The target is alkyl hydroperoxide reductase from Bacteroidota.

Target sequence: MVVFYRGLHCPVCKKHLQQLHELIPAFEERGVNVVAVSMDTEKRARLSRKDWELPNLILGYELSKESAVEWGLYLSEAVKDGEPAVFSEPGLFLIDNKNEVYYSNINSNPWGRPYLPTFVKAVDYIVKSGYPARGEMI

Starting minibinder sequence: MRELLKSFARNGKDEEGFKRFKEEVRKLAKELLGDIDPNSPEYRRKANRLIILFFASYGSIIRKILKKDDDAYWFLQREMQKIFFGQ

The predicted pose of the binder on its target:
């Protein structure tokens, strides 16, 4: 599972990633590895891991603008001091063992992301029932 | 690569292991991206995606490395970035 977040400047992302961090064992028990990724520098990712108390969460960093667009993420420009010039808005992706997207949730803003305790149960159902990827009508 | 990552998870930092890790990552970059212009948008997309999927695919072992030796964990990430995007 790949979780895109806005970066160190986002306090709402802090809460979401702290909850994700607590649920890592639950996801891994269901065969789901968890990584969180931002466009932040290594220095900012280190600060997020330290200041947000995420010692067990893999934080990817330096997500390229080109990669973020290919994932389908929204991009934002800074609107206040302390924001990066450009950063990605949130996304959550379940990736299968063939590196194909099974599930995607893409937000233009940091609010209303998947509620992770309920999403763990959805993963449990998907794995046990073999529920197919949806959204096939394009 | 899996056995090398397991060694880091057991033993932490290992200078010979880091040399082997860099060699294996260079081989991976050449095999998967060697025919793509490294200055192109296509390269940046594919390289960044491969790094993300590497850490996702080996996520459980890498999380054990992170718990065992924090410096080794950040080294692995930094060296992958350097090798794929140049230094």
């Amino acid at each position: 599972m790949v979780v895109f977040y806005r970066g160190l400047h986002c306090p709402v992302c802090k809460k979401h990633l702290q909850q994700l961090h607590e649920l890592i064992p639950a996801f891994e028990e269901r065969g789901v590895n968890v990584v969180a990724v931002s466009m932040d520098t290594e220095k900012r990712a280190r600060l997020s891991r330290k200041d947000w108390e995420l010692p067990n969460l893999i934080l990817g960093y330096e997500l390229s603008k080109e990669s973020a667009v290919e994932w389908g993420l929204y991009l934002s420009e800074a609107v206040k001091d302390g924001e990066p010039a450009v950063f990605s808005e949130p996304g959550l992706f379940l990736i299968d063992n063939k590196n194909e997207v099974y599930y995607s949730n893409i937000n233009s803003n940091p609010w209303g992301r998947p509620y992770l305790p309920t999403f763990v149960k959805a993963v449990d159902y998907i794995v046990k029932s073999g529920y197919p990827a949806r959204g096939e009508m394009i | 690569m899996r056995e090398l990552l397991k060694s880091f998870a057991r033993n932490g930092k290992d200078e010979e292991g880091f040399k082997r890790f860099k060699e294996e990552v260079r081989k991976l970059a050449k095999e998967l991206l060697g025919d793509i212009d490294p200055n192109s948008p296509e390269y940046r997309r594919k390289a960044n995606r491969l790094i993300i999927l590497f850490f996702a695919s080996y996520g459980s072992i890498i999380r054990k490395i992170l718990k065992k030796d924090d410096d080794a964990y950040w080294f692995l990430q930094r060296e992958m970035q350097k090798i794929f995007f140049g230094q």

Every structure and outcome described here comes from computational prediction, and none has been measured in an experiment.

## Variant 1: K67S+Q77F

Binder Lys67 rests against target Asn56, while binder Gln77 hydrogen-bonds to the backbone of target Leu59 and leans on Tyr61. With both replaced, the modelled interaction is essentially unchanged, and the starting design remains the parent, the design on which the next variant is built. Ser67 only grazes target Asn56, and Phe77 lies over target Gly60 and Tyr61. The ring's packing may roughly repay the lost hydrogen bonding.

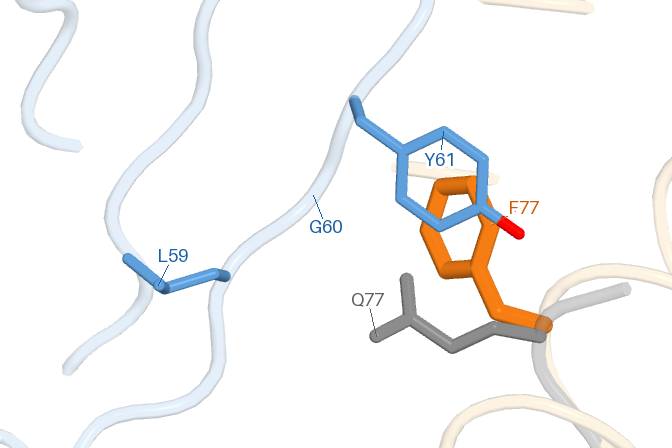
Q77F beside target Leu59, Gly60 and Tyr61, with the old side chain in gray, the new one in orange and target residues in blue. The close-ups each come from a single predicted structure, whose polar contacts are dashed; some don't hold up in repeat predictions, and the text doesn't count them.

## Variant 2: I52L+D70Y

Binder Ile52 sits on a hydrophobic patch of target strand residues, Val2, Phe4 and Val37, and binder Asp70 forms a salt bridge with target Arg49. The pair is predicted to weaken binding greatly and is dropped. The binder can no longer be placed reliably, so there are no new contacts to read. A poorer fit on the patch or the missing charge could be responsible.

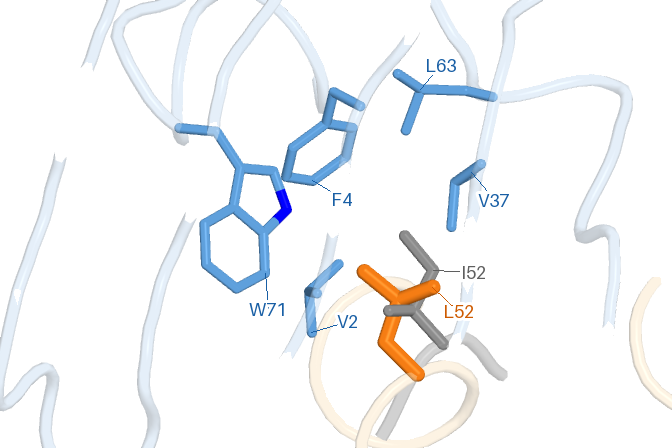
I52L with target Val2, Phe4, Val37, Leu63 and Trp71.

## Variant 3: I62W+Y73P

Binder Ile62 and Tyr73 both contact target Ile58, and the tyrosine also hydrogen-bonds to the backbone of target Leu59. The modelled interaction gets weaker, so the parent stays. Both new residues still reach Ile58, but the hydrogen bond is gone. Proline may also strain the binder's helix 4, though its effect cannot be separated from the tryptophan's.

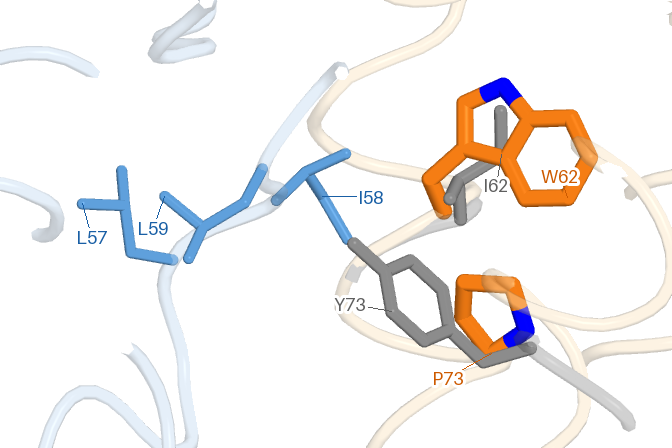
Y73P and I62W beside target Leu57, Ile58 and Leu59.

## Variant 4: R49H

The binder's Arg49, on helix 3, lies against target Trp71. Histidine here is predicted to bind about as well and is not adopted. It keeps the Trp71 contact, suggesting that arginine's length and charge matter little at this spot.

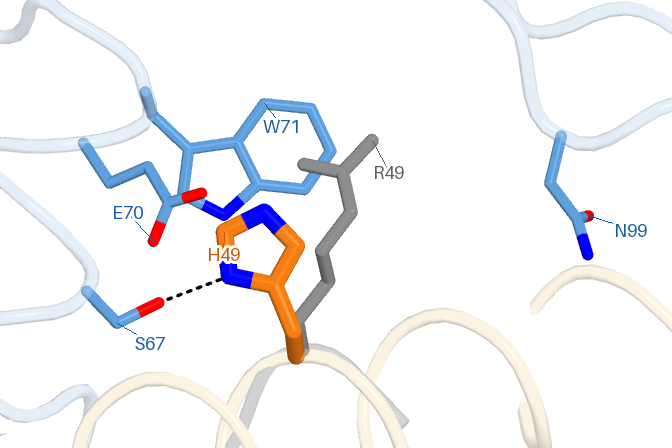
R49H with target Ser67, Glu70, Trp71 and Asn99.

## Variant 5: L53F+A56G+S60T+R63Q

Along binder helix 3, Leu53 touches target Asn99, Ala56 meets target Val35 and Asn33, and Ser60 skims target Glu28 and Asn33. Binder Arg63 pairs with Glu28 and contacts target Ile24 and Asn56. These substitutions are predicted to diminish binding severely and are discarded. No trustworthy arrangement of the complex emerges. Losing the salt bridge and putting glycine in a helix are both plausible causes.

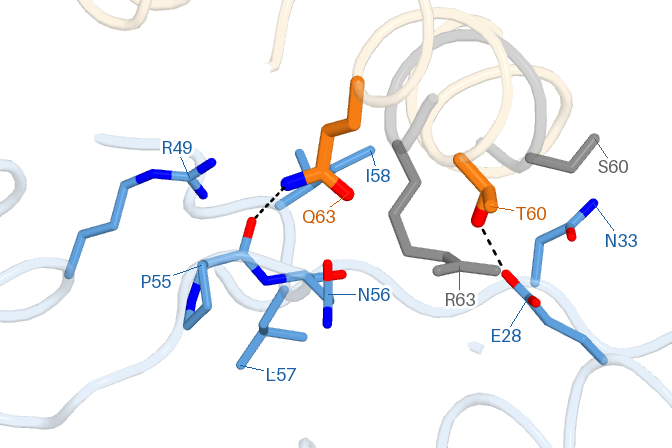
R63Q and S60T near target Glu28, Asn33, Asn56 and Ile58.

## Variant 6: A56S

Binder Ala56 nestles against target Val35 and shares a backbone hydrogen bond with target Asn33. Predicted binding holds level with serine, and the parent is retained. Both contacts survive, probably because serine is nearly as small and its hydroxyl finds nothing useful to add.

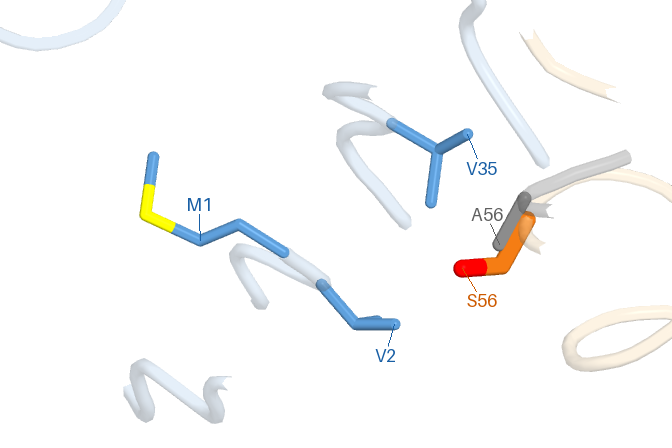
A56S beside target Met1, Val2 and Val35.

## Variant 7: R45I

Binder Arg45 lies across Glu66 and Glu70 on a target helix, forming a salt bridge with the latter. Isoleucine is predicted to strengthen binding, and this variant becomes the parent. Ile45 touches both glutamates without the bridge, while nearby binder Asn48 gains a hydrogen bond to target Ser64 and loses its contacts with Glu62 and Leu63. An exposed ion pair is often worth little, and a compact side chain may sit better on the glutamates' aliphatic stems.

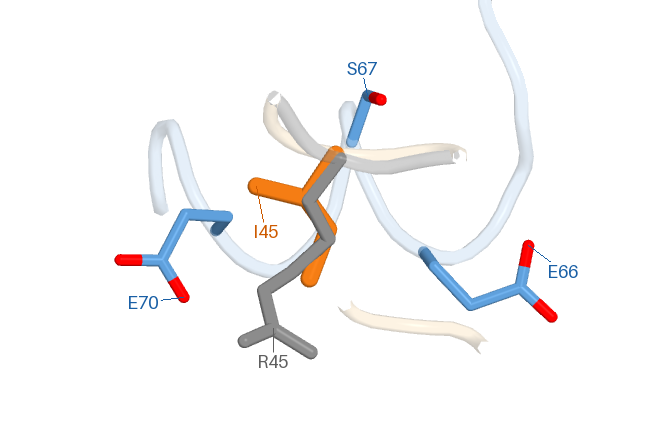
R45I against target Glu66, Ser67 and Glu70.

## Variant 8: L66W

Binder Leu66, late in helix 3, touches target Arg49. With tryptophan the modelled interaction gets much weaker, so leucine stays. The indole also reaches target Leu57, Ile58 and Leu59, but binder Arg63 leaves target Ile24, and binder Arg78 and Gln81 lose their hydrogen bonds with target Tyr61. The bulky ring probably wins local contact at the expense of how the rest of the binder sits.

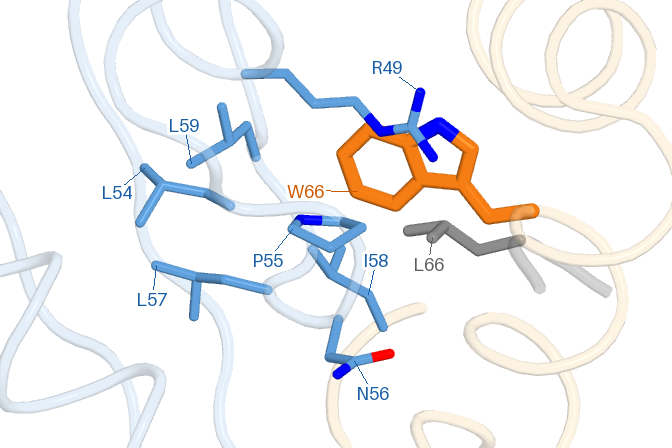
L66W with target Arg49 and the stretch from Leu54 to Leu59.

## Variant 9: I52L+Y73F

In this parent, binder Ile52 contacts target Val2, Phe4, Val37 and Trp71, while binder Tyr73 engages target Ile58 and the Leu59 backbone. The variant is predicted to bind worse and is set aside. Leu52 and Phe73 keep the same packing partners, but phenylalanine has no hydroxyl to offer Leu59. That is the visible loss, although leucine's different branching could also contribute, as it might have in variant 2.

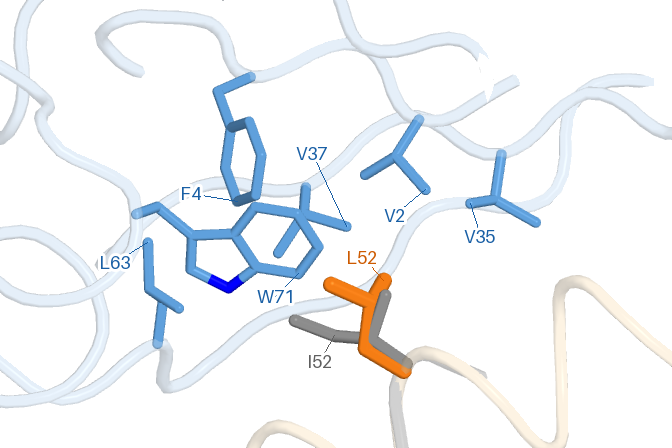
I52L among target Val2, Phe4, Val35, Val37, Leu63 and Trp71.

## Variant 10: R49A

Binder Arg49 now hydrogen-bonds to the backbone of target Asn99 as well as touching Trp71. Trimming it to alanine makes no appreciable difference to predicted binding, and the parent stands. Ala49 has no persistent contact with the target. Together with the histidine result, this suggests that the position contributes little.

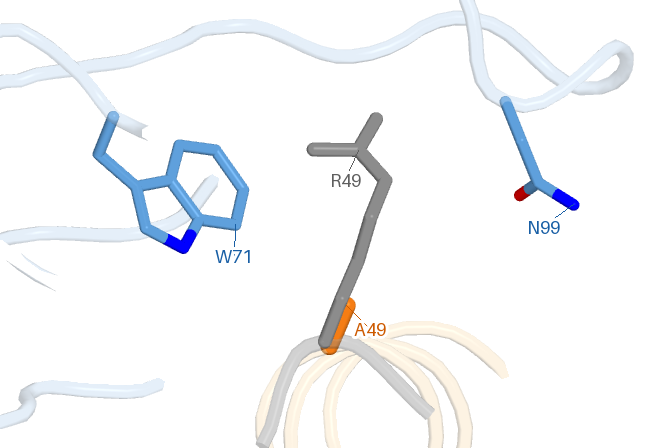
R49A near target Trp71 and Asn99.

## Variant 11: R44E+L53A+R63F+L66K

Binder Arg44 and Arg63 form salt bridges with target Glu66 and Glu28, respectively; binder Leu53 touches target Asn99, and binder Leu66 target Arg49. The combination is predicted to bind far worse and is not kept. Its placement is too uncertain to inspect. Electrostatics is a reasonable suspect, since both bridges are removed while Glu44 would face an acid and Lys66 a base.

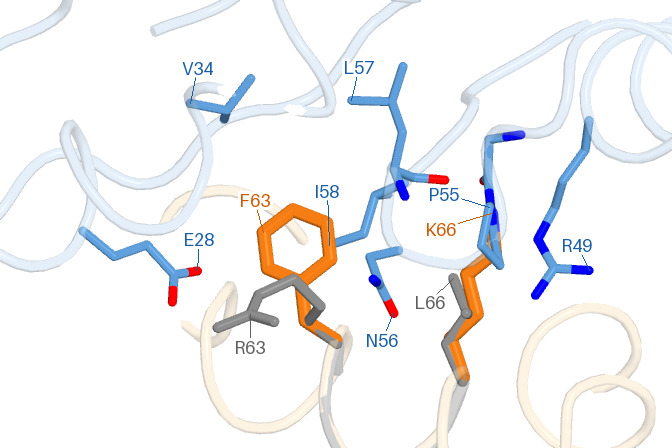
L66K and R63F, overlaid on the parent's pose, with target Glu28, Arg49, Asn56 and Ile58.

## Variant 12: P41N+R44Y+I52V+L53T

Binder Pro41 brushes target Glu66, the salt-bridge partner of binder Arg44. Further along helix 3, Ile52 covers the hydrophobic patch and Leu53 meets target Asn99. The modelled interaction gets far weaker, leaving the parent in place. Asn41 reaches Glu66 and Thr53 keeps Asn99, but Tyr44 loses the bridge and Val52 misses target Phe4 and Trp71. Thinner coverage of the patch and the lost charge may share the blame.

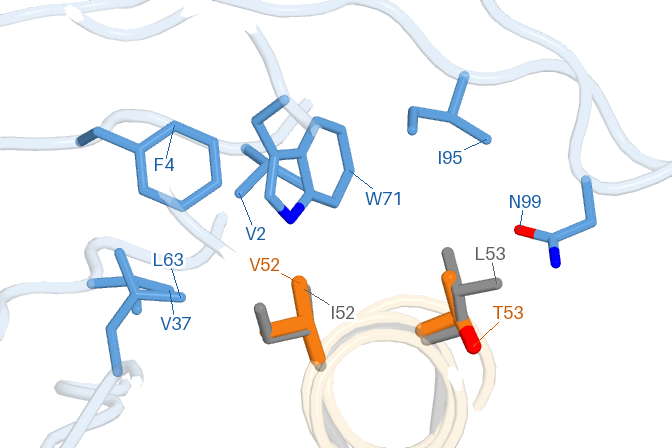
I52V and L53T with target Val2, Phe4, Val37, Trp71, Ile95 and Asn99.

## Variant 13: N48E+Q81M

Binder Asn48 hydrogen-bonds to target Ser64 and Ser67, and binder Gln81 to the backbone of target Tyr61. Together the substitutions are predicted to boost binding, and both pass into the parent. Glu48 preserves the serine hydrogen bonds, including that to the Ser64 backbone, and adds packing against Ser64. Met81 trades its predecessor's hydrogen bond for contact with target Tyr61 and Glu62. A carboxylate should suit these donors near the start of a target helix, but either substitution could supply the gain.

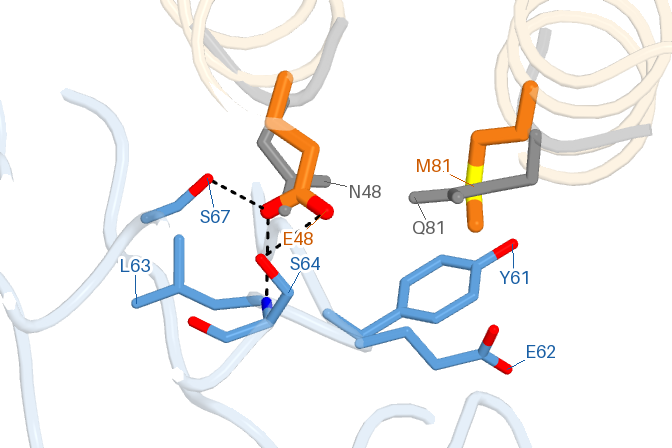
N48E and Q81M along target Tyr61, Glu62, Leu63, Ser64 and Ser67.

## Variant 14: A56I+R63Q+D70M+W74D

Binder Ala56 sits by target Val35, while binder Arg63 and Asp70 pair with target Glu28 and Arg49. Binder Trp74 spreads over target Glu42, Ala45, Arg46, Arg49 and Tyr61. This set is predicted to weaken binding and goes no further. Ile56 adds target Val2, Met70 touches target Arg49 and Pro55, and Asp74 bridges to target Arg46 and Arg49. These gains apparently fall short of replacing the original salt bridges and the broad indole surface.

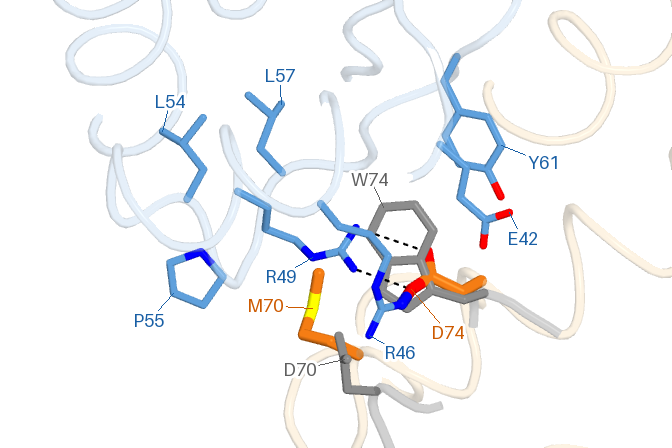
W74D and D70M with target Glu42, Arg46, Arg49, Pro55 and Tyr61.

## Variant 15: I62F+L66A

Binder Ile62 and Leu66, a helical turn apart, contact target Ile58 and Arg49, respectively. The modelled interaction gets stronger, making this the parent. Each new residue only skims its old partner, so direct contacts do not explain the gain. Binder Asp71 now pairs with target Arg46 and binder Tyr73 reaches target Arg49, although binder Ile52 loses some packing. Less bulk at position 66 may let helix 4 settle, which would fit the L66W result, but Phe62 could matter too.

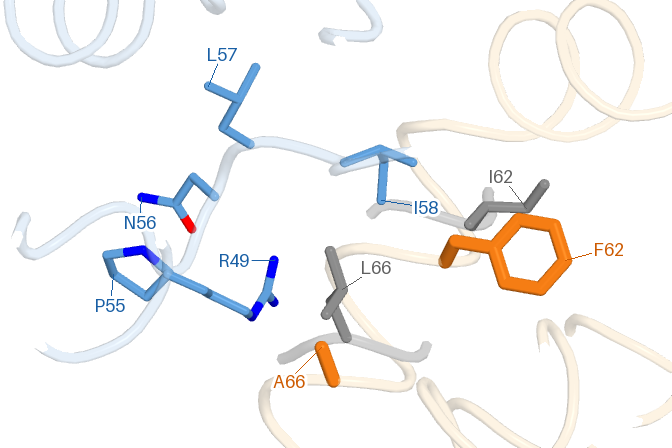
L66A and I62F near target Arg49, Pro55, Asn56, Leu57 and Ile58.

## Variant 16: E48W+L53D+F55V+S60P

Binder Glu48 holds target Ser64 and Ser67, and binder Leu53 lies on target Ile95 and Asn99. Binder Phe55 and Ser60 make glancing contact with target Ile58 and Glu28. The variant is predicted to bind much worse and is rejected. Trp48 lies along target Tyr61 to Leu63 without the serine hydrogen bonds, and Asp53 bonds to Asn99 but leaves Ile95. Target Val35 and Val37 also lose packing. Lost hydrogen bonds, a charge beside nonpolar surface and a proline within helix 3 could all contribute.

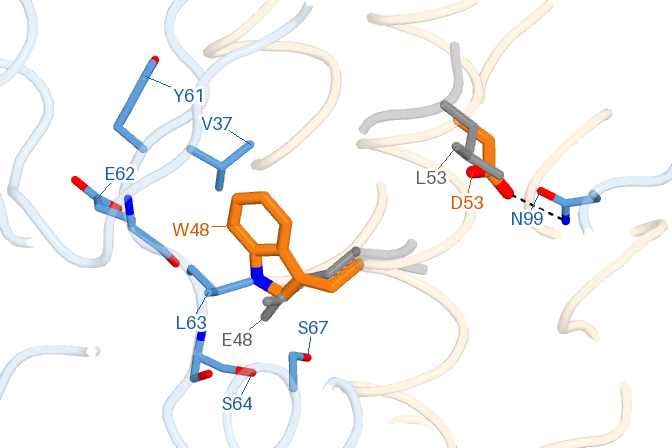
E48W and L53D with target Val37, Tyr61 to Ser64, Ser67 and Asn99.

## Variant 17: P41L+R44K+G59S+D70E

In the current parent, Pro41 has no lasting target contact, Arg44 leans on target Ser64, Gly59 grazes target Ile58, and Asp70 pairs with target Arg49. The substitutions are predicted to strengthen binding, and all are carried forward. Leu41 rests on target Glu66 as Lys44 forms a salt bridge with it. Ser59 makes only light contacts, and binder Glu70 keeps the bridge to target Arg49 while also packing against it. Added surface with matched charges is a likely reason, though no one substitution can be credited.

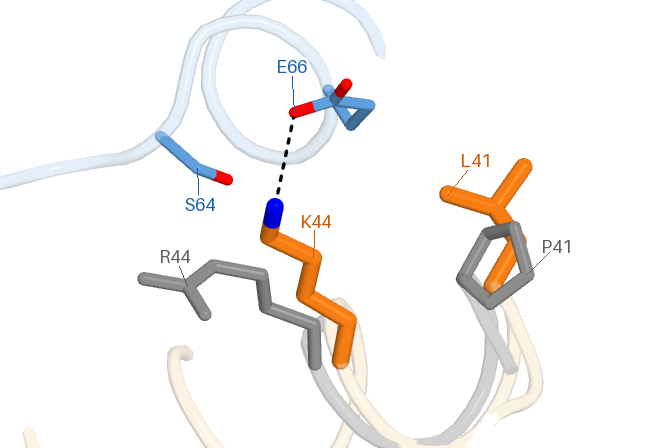
R44K and P41L beside target Ser64 and Glu66.

## Variant 18: I45R+S59G

Binder Ile45 contacts target Glu70, and binder Ser59 lightly brushes target Glu28, Asn33, Val34 and Ile58. Restoring both starting residues is predicted to diminish binding sharply, so the parent is kept. Arg45 regains its salt bridge and Gly59 skims only Ile58, changes that hardly explain so large a drop. The direction agrees with variant 7, and glycine may also loosen helix 3.

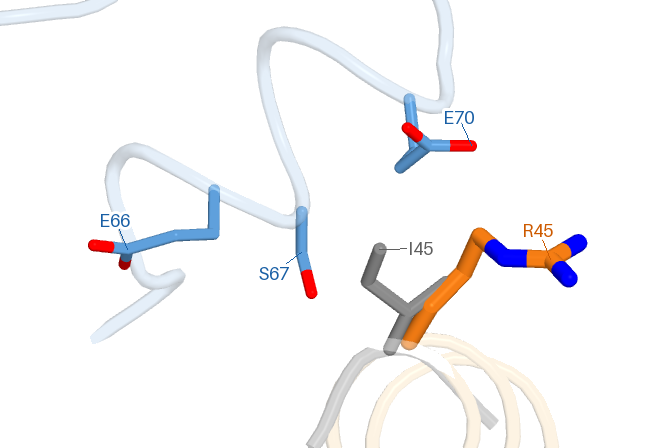
I45R against target Glu66, Ser67 and Glu70.

## Variant 19: E48Y+F62I

Binder Glu48 is hydrogen-bonded to target Ser64 and Ser67, and binder Phe62 now rests on target Ile58. The modelled interaction gets much weaker, and neither substitution is kept. Ile62 still touches Ile58. Tyr48 reaches target Val37 and the backbone of Tyr61 and Leu63, but the serine hydrogen bonds disappear, as does the salt bridge from binder Lys44. As in variant 16, an aromatic ring seems a poor match for this polar site, though reverting position 62 may also cost something.

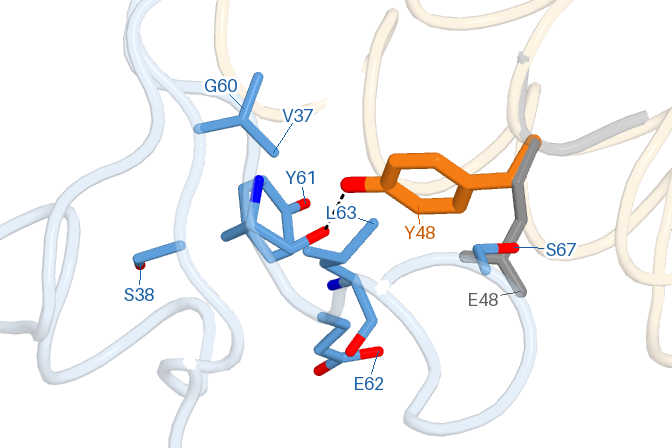
E48Y with target Val37, Tyr61, Glu62, Leu63 and Ser67.

## The final design

The best design overall is variant 17, which carries P41L+R44K+R45I+N48E+G59S+I62F+L66A+D70E+Q81M and is predicted to bind far better than the start, with a confidently modelled interface.

Final sequence: MRELLKSFARNGKDEEGFKRFKEEVRKLAKELLGDIDPNSLEYKIKAERLIILFFASYSSIFRKIAKKDEDAYWFLQREMMKIFFGQ

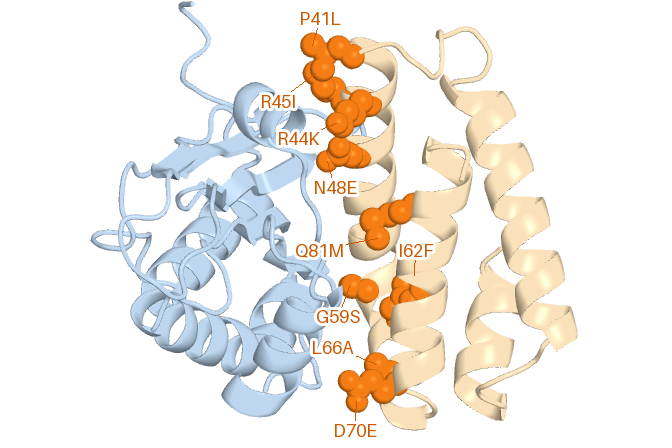
The whole final complex, with the target in pale blue, the binder in pale orange and side chains that differ from the start as orange spheres.

## What this target wants from a binder

The predictions favor a nonpolar center on binder helices 3 and 4, surrounded by matched polar groups. On helix 3, Ile52 covers target Val2, Phe4 and Val37, Leu53 meets target Ile95, and a small residue at 56 fits against target Val35. Binder Phe55, Phe62 and Tyr73 gather around target Ile58, with Tyr73 and Gln77 hydrogen-bonding to the target's Leu59 backbone. Binder Trp74 spans the target helix around Ala45 and joins Met81 on target Tyr61.

Around that center, the favored binder has glutamate at 48 for target Ser64 and Ser67, basic residues at 44, 63 and 78 for target Glu66, Glu28 and Glu42, and acids at 70 and 71 for target Arg49 and Arg46. Charge pairing is not always preferred: isoleucine in place of arginine at 45 is the one gain traced to a single substitution. Binder position 49 is tolerant, while 66 appears to suit a small side chain.

The predictions argue against tryptophan at binder position 66. Less certainly, because these changes came in combinations, they also disfavor aromatics at 48, replacing Ile52 or Leu53, losing Arg63 or the Tyr73 hydroxyl, and introducing proline into either helix.